The target is a coatomer beta subunit C-terminal domain-containing protein from Eumetazoa, possibly a single domain of it, and the binder is a 118-residue nanobody (VHH).

Target sequence: MIQFIILNLQLLSGFSDPVYAEAYVNVNQYDIVLDVLVVNQSSDTLQNLSLELSTVGDLKLVDKPTPLTLAPHDFTNIKATVKVTSTENGIIFSTIAYDVRGSTSDRLCVYLQDIRIDIMVS

Starting nanobody: QVQLQESGGGLVQAGGSLRLSCAASGTSFIVILMGWYRQAPGKEREFVATIWRDGTPKYADSVKGRFTISRDNAKNTVYLQMNSLKPEDTAVYYCAVAVVGYGYSSYWGQGTQVTVSS

Predicted starting complex, target first:
């Protein structure tokens, strides 16, 4: 099978946000693989940092990314796979949720720009 | 896939200057973020400065006004100009990069020693 790889860099949050994110989106016939660069732009240690995904359309999340701890100004990438179940277009919504080490505050979120997928042409 | 070459460290008197360089080499890739981190003996690694692909810099409070980060995108090289050095700046300085080619990857240099004598 010939795998088609569509190279799409998408900025998901801005340089002034406490968590910067951008995504490298690979679409093939059966899967969408998200590779999300995450940068802790704050002076705080972020705990239980998770990439939380939801989908609309004929898309199904295969793996939930494992939460992690991200030190001040550190960076990592998080991969997730979304199954393509038909030829209809879809949308992936994402947030990054985390706790600040040493804080009793509620869990915080950075809402990321949605990812729109054209499955029929990919 | 990407190799980092750090240079420019050494021994310098307090008040002096050093310029660190880190060149990223390998197959085709785009450098999204480059930065410098440092680790003194018995301490955790700490952030020094980062610079984004668009040239936007970020600095630790402890180095603002004394250090300047810059990059040459054509050479995939990041520089750290360190002025007004203090003994507290003594550490191993690590270059780190986040790149995109086929997906994201991050790479760390082996480190270069900076020693500031009083």
């Amino acid at each position: 099978m010939i795998q088609f790889i569509i190279l799409n860099l998408q900025l998901l949050s801005g340089f002034s946000d406490p968590v910067y994110a951008e995504a490298y989106v690979n679409v093939n016939q059966y899967d969408i693989v998200l590779d999300v660069l995450v940068v802790n732009q704050s002076s705080d240690t972020l705990q239980n940092l998770s990439l939380e995904l939801s989908t609309v359309g004929d898309l199904k999340l295969v793996d939930k990314p494992t939460p992690l701890t991200l030190a001040p100004h550190d960076f990592t990438n998080i991969k997730a796979t979304v199954k393509v179940t038909s030829t209809e277009n879809g949308i992936i919504f994402s947030t990054i949720a985390y706790d600040v080490r040493g804080s009793t505050s509620d869990r915080l979120c950075v809402y990321l720009q949605d990812i729109r997928i054209d499955i029929m042409v990919s | 896939q990407v190799q980092l070459q750090e240079s420019g460290g050494g021994l310098v008197q307090a008040g002096g200057s050093l310029r660190l360089s880190c060149a990223a080499s390998g197959t085709s890739f785009i450098v999204i973020l480059m930065g410098w981190y440092r680790q003194a003996p018995g301490k955790e690694r700490e952030f020094v400065a980062t610079i984004w692909r668009d040239g936007t810099p970020k600095y630790a409070d402890s180095v603002k006004g004394r250090f300047t980060i810059s990059r040459d995108n054509a050479k995939n090289t990041v520089y750290l100009q360190m002025n007004s050095l203090k003994p507290e700046d003594t550490a191993v300085y690590y270059c780190a990069v986040a790149v995109v080619g086929y997906g994201y990857s991050s790479y760390w240099g082996q480190g270069t020693q900076v020693t500031v004598s009083s």

Residues are numbered sequentially along each chain, without an antibody numbering scheme. Every structure and every effect on binding described here is computed, and none is measured.

The starting nanobody lies across a face of the target made mostly of strands. In CDR3, Ala96, Ala98 and Ser106 gather around target Phe75, with Ala98 also meeting target Leu37, while Val100 rests on target Tyr24. Binder Tyr104 stretches across the strands, hydrogen bonding to target Glu22 and, through its backbone, to target Asp35.

Leu33 of CDR1 touches target Val39 and Phe75, and Trp52 of CDR2 covers target Phe15, Tyr20 and Val39. From the framework, Tyr37 and Phe47 meet target His73, and Arg45 forms a salt bridge with target Asp74. This design is the first running best, and all mutations are made in the nanobody.

## Candidate 1: Ile32Pro and Ser106Pro

Against the target, Ile32Pro with Ser106Pro makes for a better predicted binder. In CDR1, Ile32 only grazes target Glu22 and Leu37, whereas Pro32 settles against both. In CDR3, Pro106 keeps the serine's contact with target Phe75.

The nanobody shifts, bringing its Phe29 onto target Tyr24 and its Trp52 into a hydrogen bond with target Gln41. Among the losses are the Arg45 salt bridge and the bond from Tyr104 to target Glu22. Proline restricts the backbone and may steady these loops, though neither mutation can be credited alone. Both are carried forward.

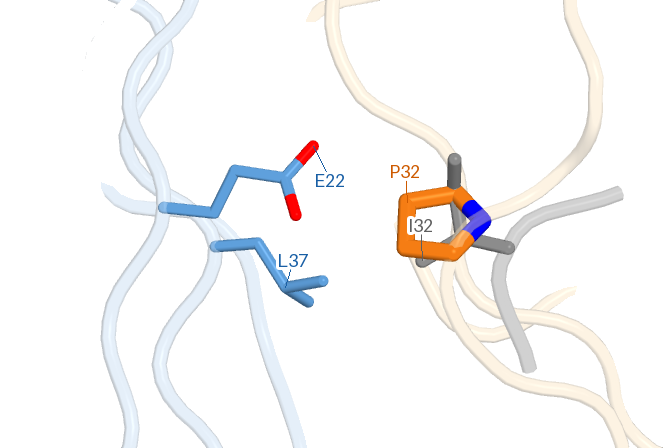
Ile32Pro beside target Glu22 and Leu37, with the old side chain in gray, the new one in orange and target residues in blue. The close-ups each come from a single predicted structure, whose polar contacts are dashed; only those that persist from model to model count as bonds in the text.

## Candidate 2: Ser105Asp

In comparison to the running best, the binder carrying Ser105Asp shows a large loss of predicted affinity. Ser105 in CDR3 touches target Phe75 and hydrogen bonds to target Asn77 through both backbone and side chain. Asp105 retains only a faint touch on Asn77, and binder Leu33 loses target Phe75. A larger, charged group probably cannot reproduce the small hydroxyl's fit. Serine stays.

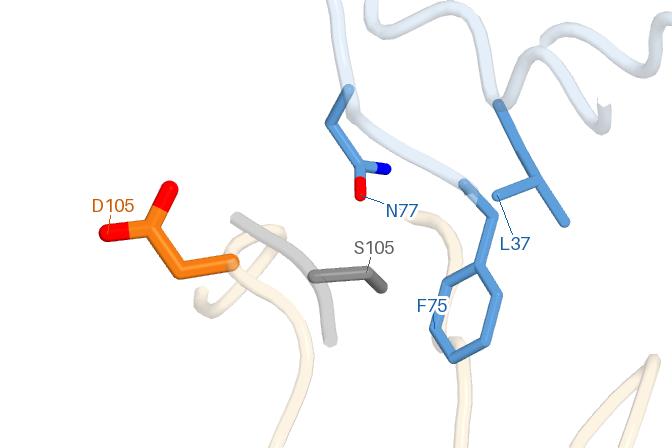
Ser105Asp with target Leu37, Phe75 and Asn77.

## Candidate 3: Phe29Asn, Ala98Gly and Gly101Gln

Bottom line on Phe29Asn, Ala98Gly and Gly101Gln: much poorer predicted binding. In the running best, Phe29 of CDR1 lies on target Tyr24. In CDR3, Ala98 meets target Leu37 and Phe75, and the Gly101 backbone bonds to target Asp35. The variant has no reliable placement, so its contacts cannot be read. Lost nonpolar surface or a less accommodating backbone at 101 could be responsible. None of the mutations is kept.

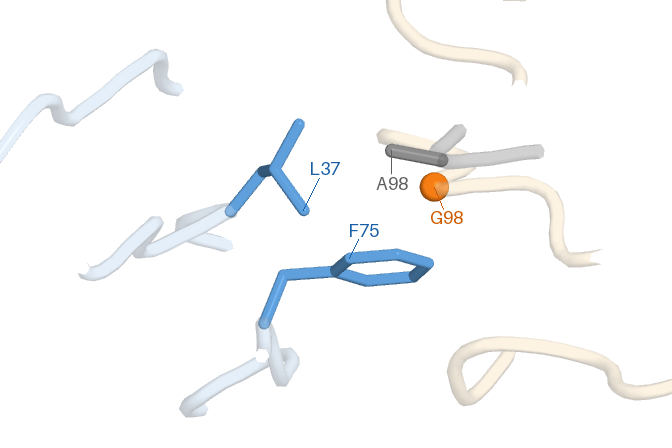
Ala98Gly with target Leu37 and Phe75.

## Candidate 4: Leu33Phe and Val100Pro

The Leu33Phe, Val100Pro variant is set against the running best, and its predicted binding is found to be far inferior. Leu33 sits against target Val39 and Phe75, and Val100 against target Tyr24 and Leu37. With both replaced, no convincing complex emerges. The phenyl ring may crowd its site, or proline may distort CDR3, but the effects cannot be separated. The pair is dropped.

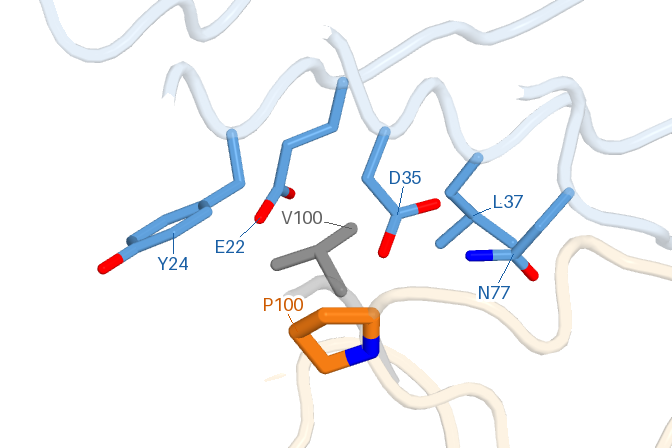
Val100Pro, with the variant laid onto the earlier design's pose, near target Glu22, Tyr24, Asp35, Leu37 and Asn77.

## Candidate 5: Thr56Met and Gly101Leu

The Thr56Met, Gly101Leu variant's predicted binding underperforms the running best by a wide margin. Thr56 in CDR2 touches target Phe15, and Gly101 supplies the backbone bond to target Asp35. The variant's position on the target is uncertain. Glycine can adopt backbone angles that other residues resist, which may matter here, although the methionine could also contribute. Neither is retained.

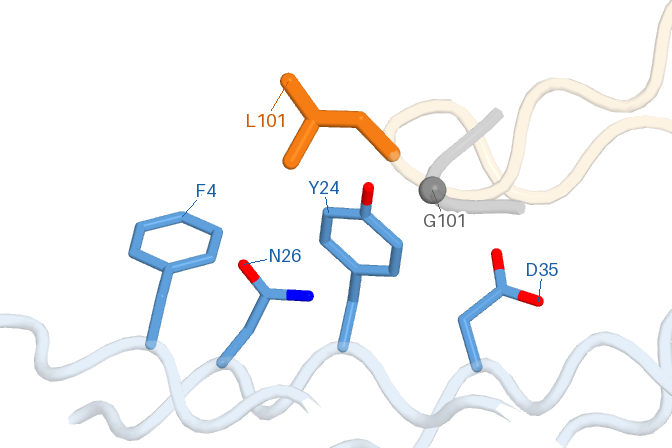
Gly101Leu with target Phe4, Tyr24, Asn26 and Asp35.

## Candidate 6: Asp54Leu, Val100Ala and Gly101Asp

Against the target, the combination of Asp54Leu, Val100Ala and Gly101Asp makes for a much worse predicted binder. Asp54 in CDR2 has no stable contact to lose, but alanine at 100 offers less surface to target Tyr24 and Leu37. Aspartate at 101 would put a negative charge near target Asp35.

No dependable pose is found, and the set is discarded. Polar, nonpolar and acidic replacements of Gly101 have all accompanied this result, which suggests a need for glycine, though none is tested alone.

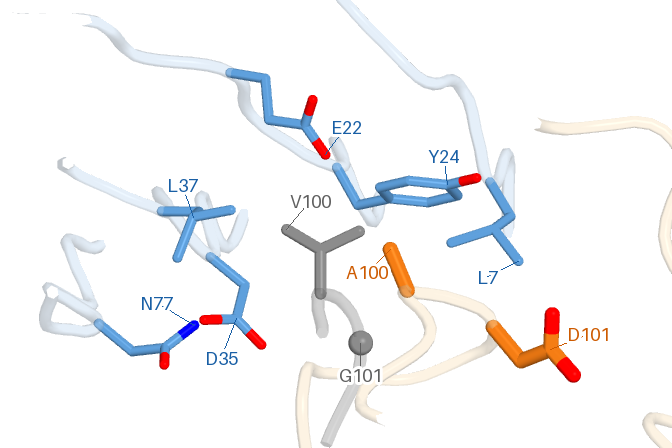
Val100Ala and Gly101Asp with target residues including Tyr24, Asp35 and Leu37.

## Candidate 7: Ser105Asn

In comparison to the running best, the binder carrying Ser105Asn shows a loss of predicted affinity. Asn105 leans on target Thr76 and Asn77, but lacks the serine's hydrogen bonds to Asn77 and its contact with target Phe75. Binder Pro32 also leaves target Glu22. The neutral amide costs less than aspartate does, yet polarity alone seems insufficient without the serine's geometry. The mutation is not kept.

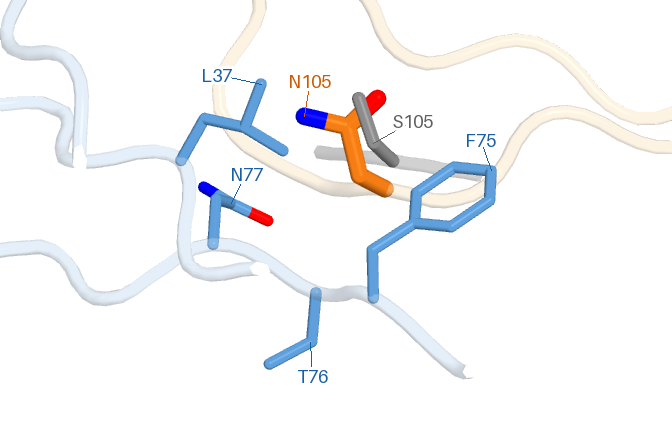
Ser105Asn with target Leu37, Phe75, Thr76 and Asn77.

## Candidate 8: Thr56Leu and Ala98Thr

Bottom line on Thr56Leu with Ala98Thr: far poorer predicted binding. The mutations alter the CDR2 contact with target Phe15 and the CDR3 contact with target Leu37 and Phe75, and the variant cannot be placed with confidence. The site at 98 may suit just a methyl group, which would also fit the glycine result. However, both Ala98 replacements come with other mutations, as do both at Thr56. The running best stands.

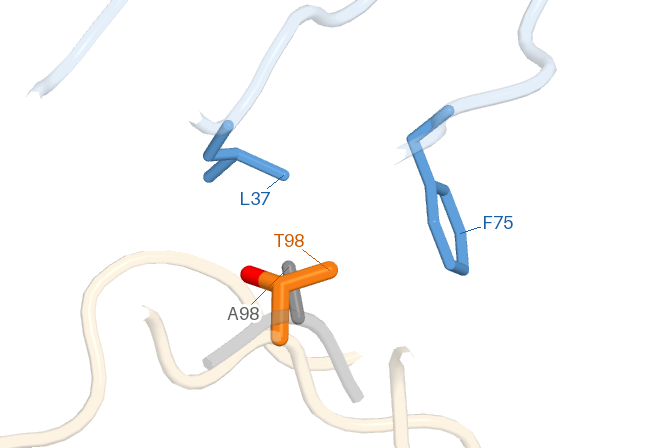
Ala98Thr with target Leu37 and Phe75.

## Candidate 9: Ser105Lys

The Ser105Lys variant is set against the running best, and its computed binding is found to be greatly inferior. Like aspartate, lysine only brushes target Asn77, loses the hydrogen bonds and costs binder Leu33 its contact with target Phe75. Since both charges fare badly and asparagine also falls short, this pose appears to favor a small, neutral hydroxyl. Ser105 remains.

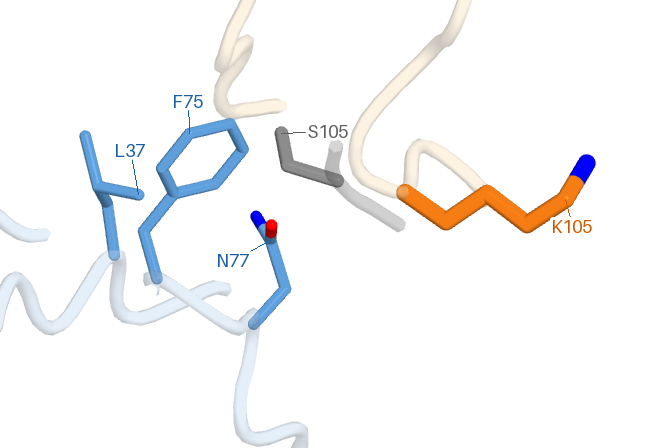
Ser105Lys with target Leu37, Phe75 and Asn77.

## Candidate 10: Phe29Trp, Pro32Val and Asp54Leu

The Phe29Trp, Pro32Val, Asp54Leu variant's predicted binding falls far below that of the running best. It enlarges the ring resting on target Tyr24, removes the proline against target Glu22 and Leu37, and makes a charged CDR2 position nonpolar. A reshaped CDR1 is one possible cause, but without a trustworthy pose the contacts cannot explain the result. All are set aside.

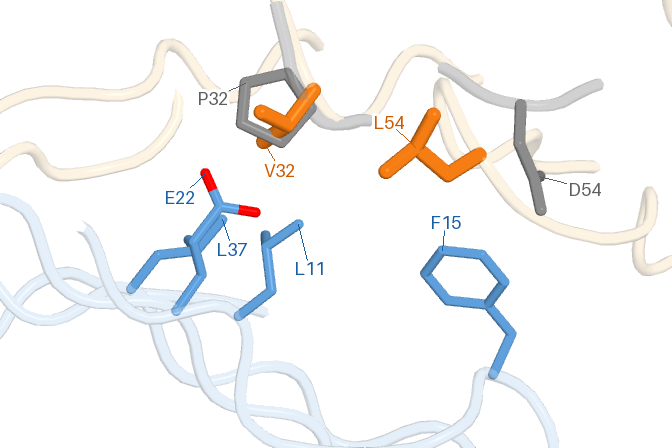
Pro32Val and Asp54Leu, with the variant laid onto the earlier design's pose, near target Leu11, Phe15, Glu22 and Leu37.

## Candidate 11: Val100Leu

Against the target, Val100Leu makes for a better binder in the prediction. Leucine keeps the valine's contacts with target Tyr24 and Leu37 and extends to target Glu22 and Asp35. Binder Ala96 regains target Phe75, while binder Pro32 loses target Glu22 and binder Trp52 loses target Gln41.

The longer nonpolar side chain probably covers this part of the strands more fully. That is consistent with the poor showing of the variants containing the shorter alanine or proline. Leu100 joins the running best.

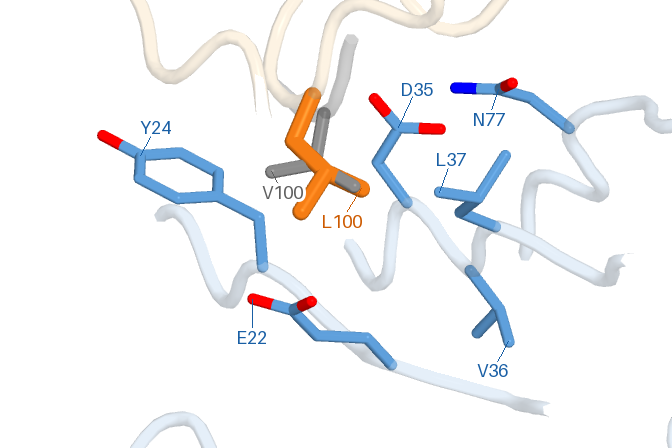
Val100Leu with target residues including Glu22, Tyr24, Asp35 and Leu37.

## Candidate 12: Ile30Pro, Trp52Ile and Pro106Met

In comparison to the running best, the binder carrying Ile30Pro, Trp52Ile and Pro106Met shows a gain in predicted affinity. In CDR1, Pro30 gives up the isoleucine's contact with target Tyr24. Ile52 holds target Phe15 and Tyr20 but no longer reaches target Val39. Met106 spreads beyond target Phe75 to Leu37, Thr76 and Asn77, as a long, flexible side chain can.

The pose moves, and binder Tyr104 recovers its hydrogen bond to target Glu22 along with packing on Glu22 and Ala23. Binder Leu100 withdraws from target Glu22 and Asp35, and the Val99 backbone loses a bond to target Asn77. The gain belongs to the set, which is carried forward whole.

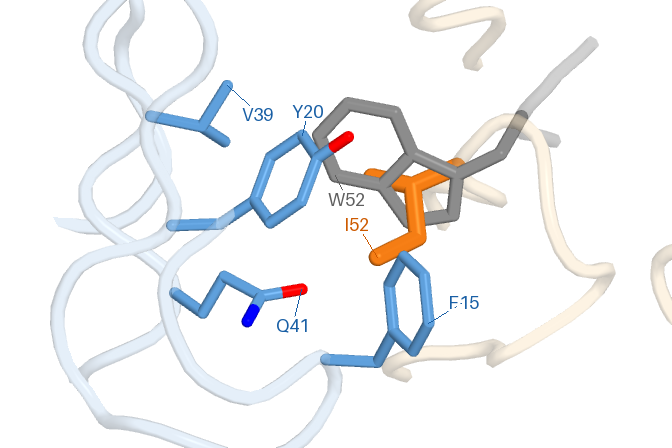
Trp52Ile with target Phe15, Tyr20, Val39 and Gln41.

## Candidate 13: Ile52Trp

Bottom line on Ile52Trp: poorer predicted binding. The restored tryptophan adds target Val39 to its contacts with Phe15 and Tyr20, but binder Leu33 loses that same valine. In CDR2, Arg53 loses a salt bridge with target Glu22, and Lys58 leaves target Gln41. The bulky ring seems to gain surface at its neighbors' expense. This reversal isolates position 52 and supports isoleucine in the present design, so Ile52 stays.

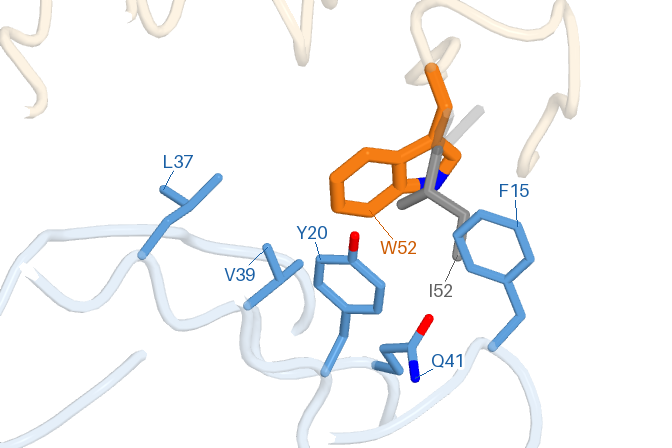
Ile52Trp with target Phe15, Tyr20, Leu37, Val39 and Gln41.

## Candidate 14: Ser105Gly

The Ser105Gly variant is set against the running best, and its predicted binding is found to be inferior. In the current pose Ser105 has no lasting target contact, while Gly105 gains a backbone bond to target Asn77. However, the nanobody shifts, and Tyr104 loses target Glu22 and Ala23 as Leu100 moves onto them and onto target Asp35. Serine may therefore also help hold the loop shape that positions Tyr104. Glycine is not adopted.

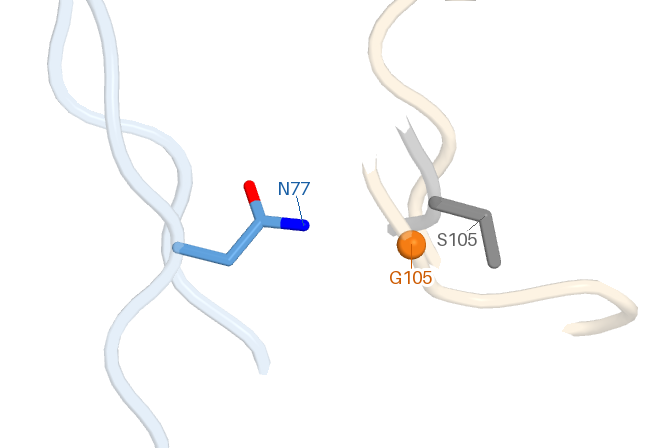
Ser105Gly with target Asn77.

## Candidate 15: Tyr104Pro

The Tyr104Pro variant's predicted binding heavily underperforms the running best. Tyr104 spans target Glu22, Ala23, Tyr24, Asp35, Val36, Leu37 and Asn77, with hydrogen bonds to Glu22 and Asp35. Pro104 makes no sustained contact.

In the shifted pose, binder Leu100 takes over some of that surface, but Met106 loses target Leu37 and Asn77. Proline has no aromatic ring, hydroxyl or backbone NH, so it probably removes both the packing and the polar anchoring. Tyr104 is retained.

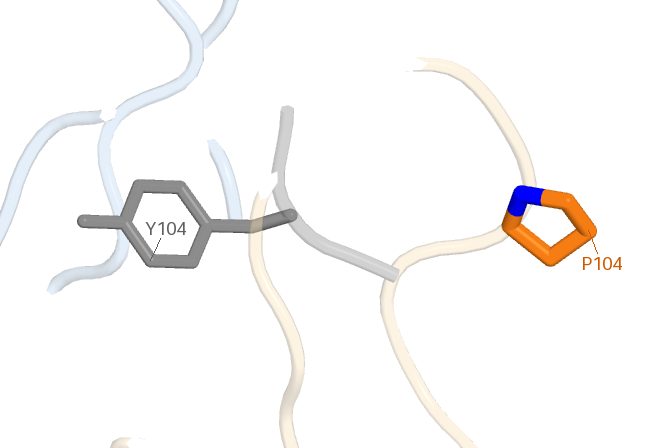
Tyr104Pro, with the old binder laid onto the new pose and no target residue close enough to be drawn.

## Candidate 16: Val31Ile and Ser105Gly

Against the target, Val31Ile with Ser105Gly makes for a worse predicted binder. Neither valine nor isoleucine at CDR1 position 31 engages the target consistently. Gly105 again bonds to target Asn77, and Leu100 again replaces Tyr104 on target Glu22 and Ala23. The resemblance to Ser105Gly alone points to the glycine, with no evident rescue from isoleucine. Neither is kept.

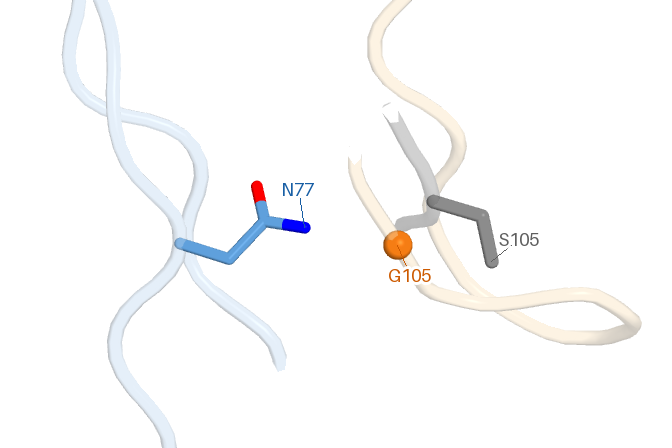
Ser105Gly with target Asn77.

## Candidate 17: Ile52Trp, Tyr102Thr and Ser105Gly

In comparison to the running best, the binder carrying Ile52Trp, Tyr102Thr and Ser105Gly shows a steep loss of predicted affinity. Tyr102 in CDR3 has only a glancing contact with target Tyr24, and the other mutations are each unfavorable alone. No credible pose remains to show what the threonine adds. The running best is unchanged.

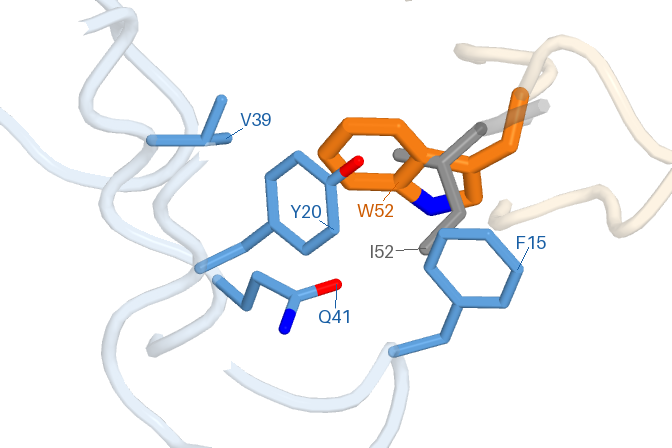
Ile52Trp with target Phe15, Tyr20, Val39 and Gln41.

## Candidate 18: Ile52Trp and Ser105Gly

Bottom line on Ile52Trp with Ser105Gly: much poorer predicted binding. The complex is unresolved even with Tyr102 intact, so Tyr102Thr is not needed for the previous drop. Separately, Ile52Trp breaks the link from Arg53 to target Glu22, and Ser105Gly breaks the one from Tyr104. Together they may leave too little to fix the nanobody's orientation. The pair is discarded.

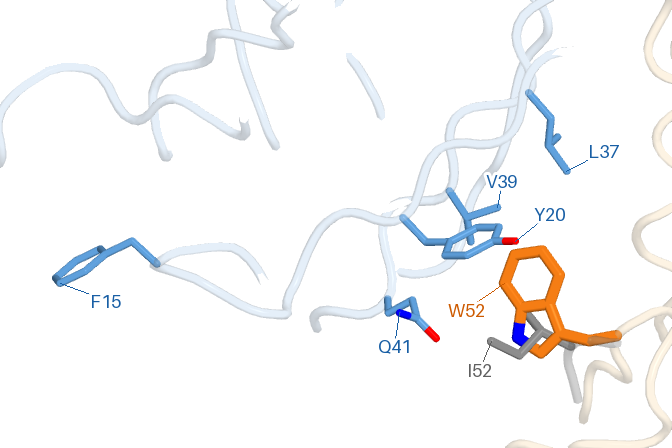
Ile52Trp with target Phe15, Tyr20, Leu37, Val39 and Gln41.

## Candidate 19: Arg53Thr

The Arg53Thr variant is set against the running best, and its predicted binding is found to be essentially indistinguishable. The salt bridge from Arg53 to target Glu22 gives way to a marginal touch. Salt bridges often contribute little once the cost of shedding water is paid, and this one appears dispensable by itself. Its loss alone is thus unlikely to explain the Ile52Trp result. Arg53 stays.

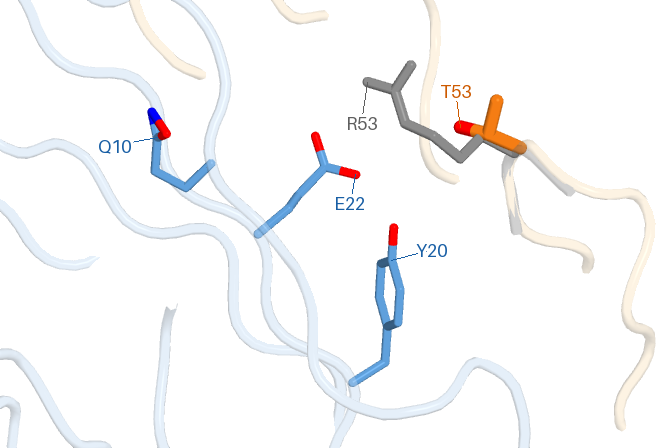
Arg53Thr with target Gln10, Tyr20 and Glu22.

## The resulting design

The overall best is candidate 12, which differs from the start by Ile30Pro, Ile32Pro, Trp52Ile, Val100Leu and Ser106Met. Its predicted binding is far better than the starting design's, although the modelled interface is only moderately confident.

Final nanobody: QVQLQESGGGLVQAGGSLRLSCAASGTSFPVPLMGWYRQAPGKEREFVATIIRDGTPKYADSVKGRFTISRDNAKNTVYLQMNSLKPEDTAVYYCAVAVLGYGYSMYWGQGTQVTVSS

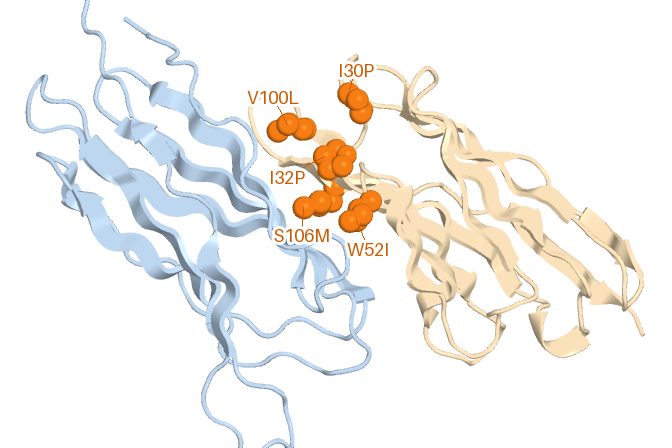
The whole final complex, with the target in pale blue, the binder in pale orange and the side chains that differ from the start as orange spheres.

## What this target wants

The predictions favor a CDR3 that covers the target's strands with aromatic and nonpolar side chains. Binder Tyr104 is central, combining broad packing with hydrogen bonds to target Glu22 and Asp35. Leucine is preferred to valine at binder position 100, against target Tyr24. Around target Leu37 and Phe75, the favored design pairs small Ala96 and Ala98 with the longer Met106, whose individual contribution is untested.

Beyond CDR3, the predictions favor isoleucine over tryptophan at binder position 52, against target Phe15 and Tyr20, which seems to leave room for Leu33 on target Val39. Binder Pro32 rests on target Glu22, and framework Tyr37 and Phe47 hold target His73. The charge of binder Arg53 appears optional.

The predictions disfavor proline at binder position 104 and every tested replacement of Ser105, especially charged ones. They also argue for caution in changing Ala98 or Gly101, though that evidence comes only from combined mutations. Throughout, a new contact is best judged together with what it costs the neighboring residues.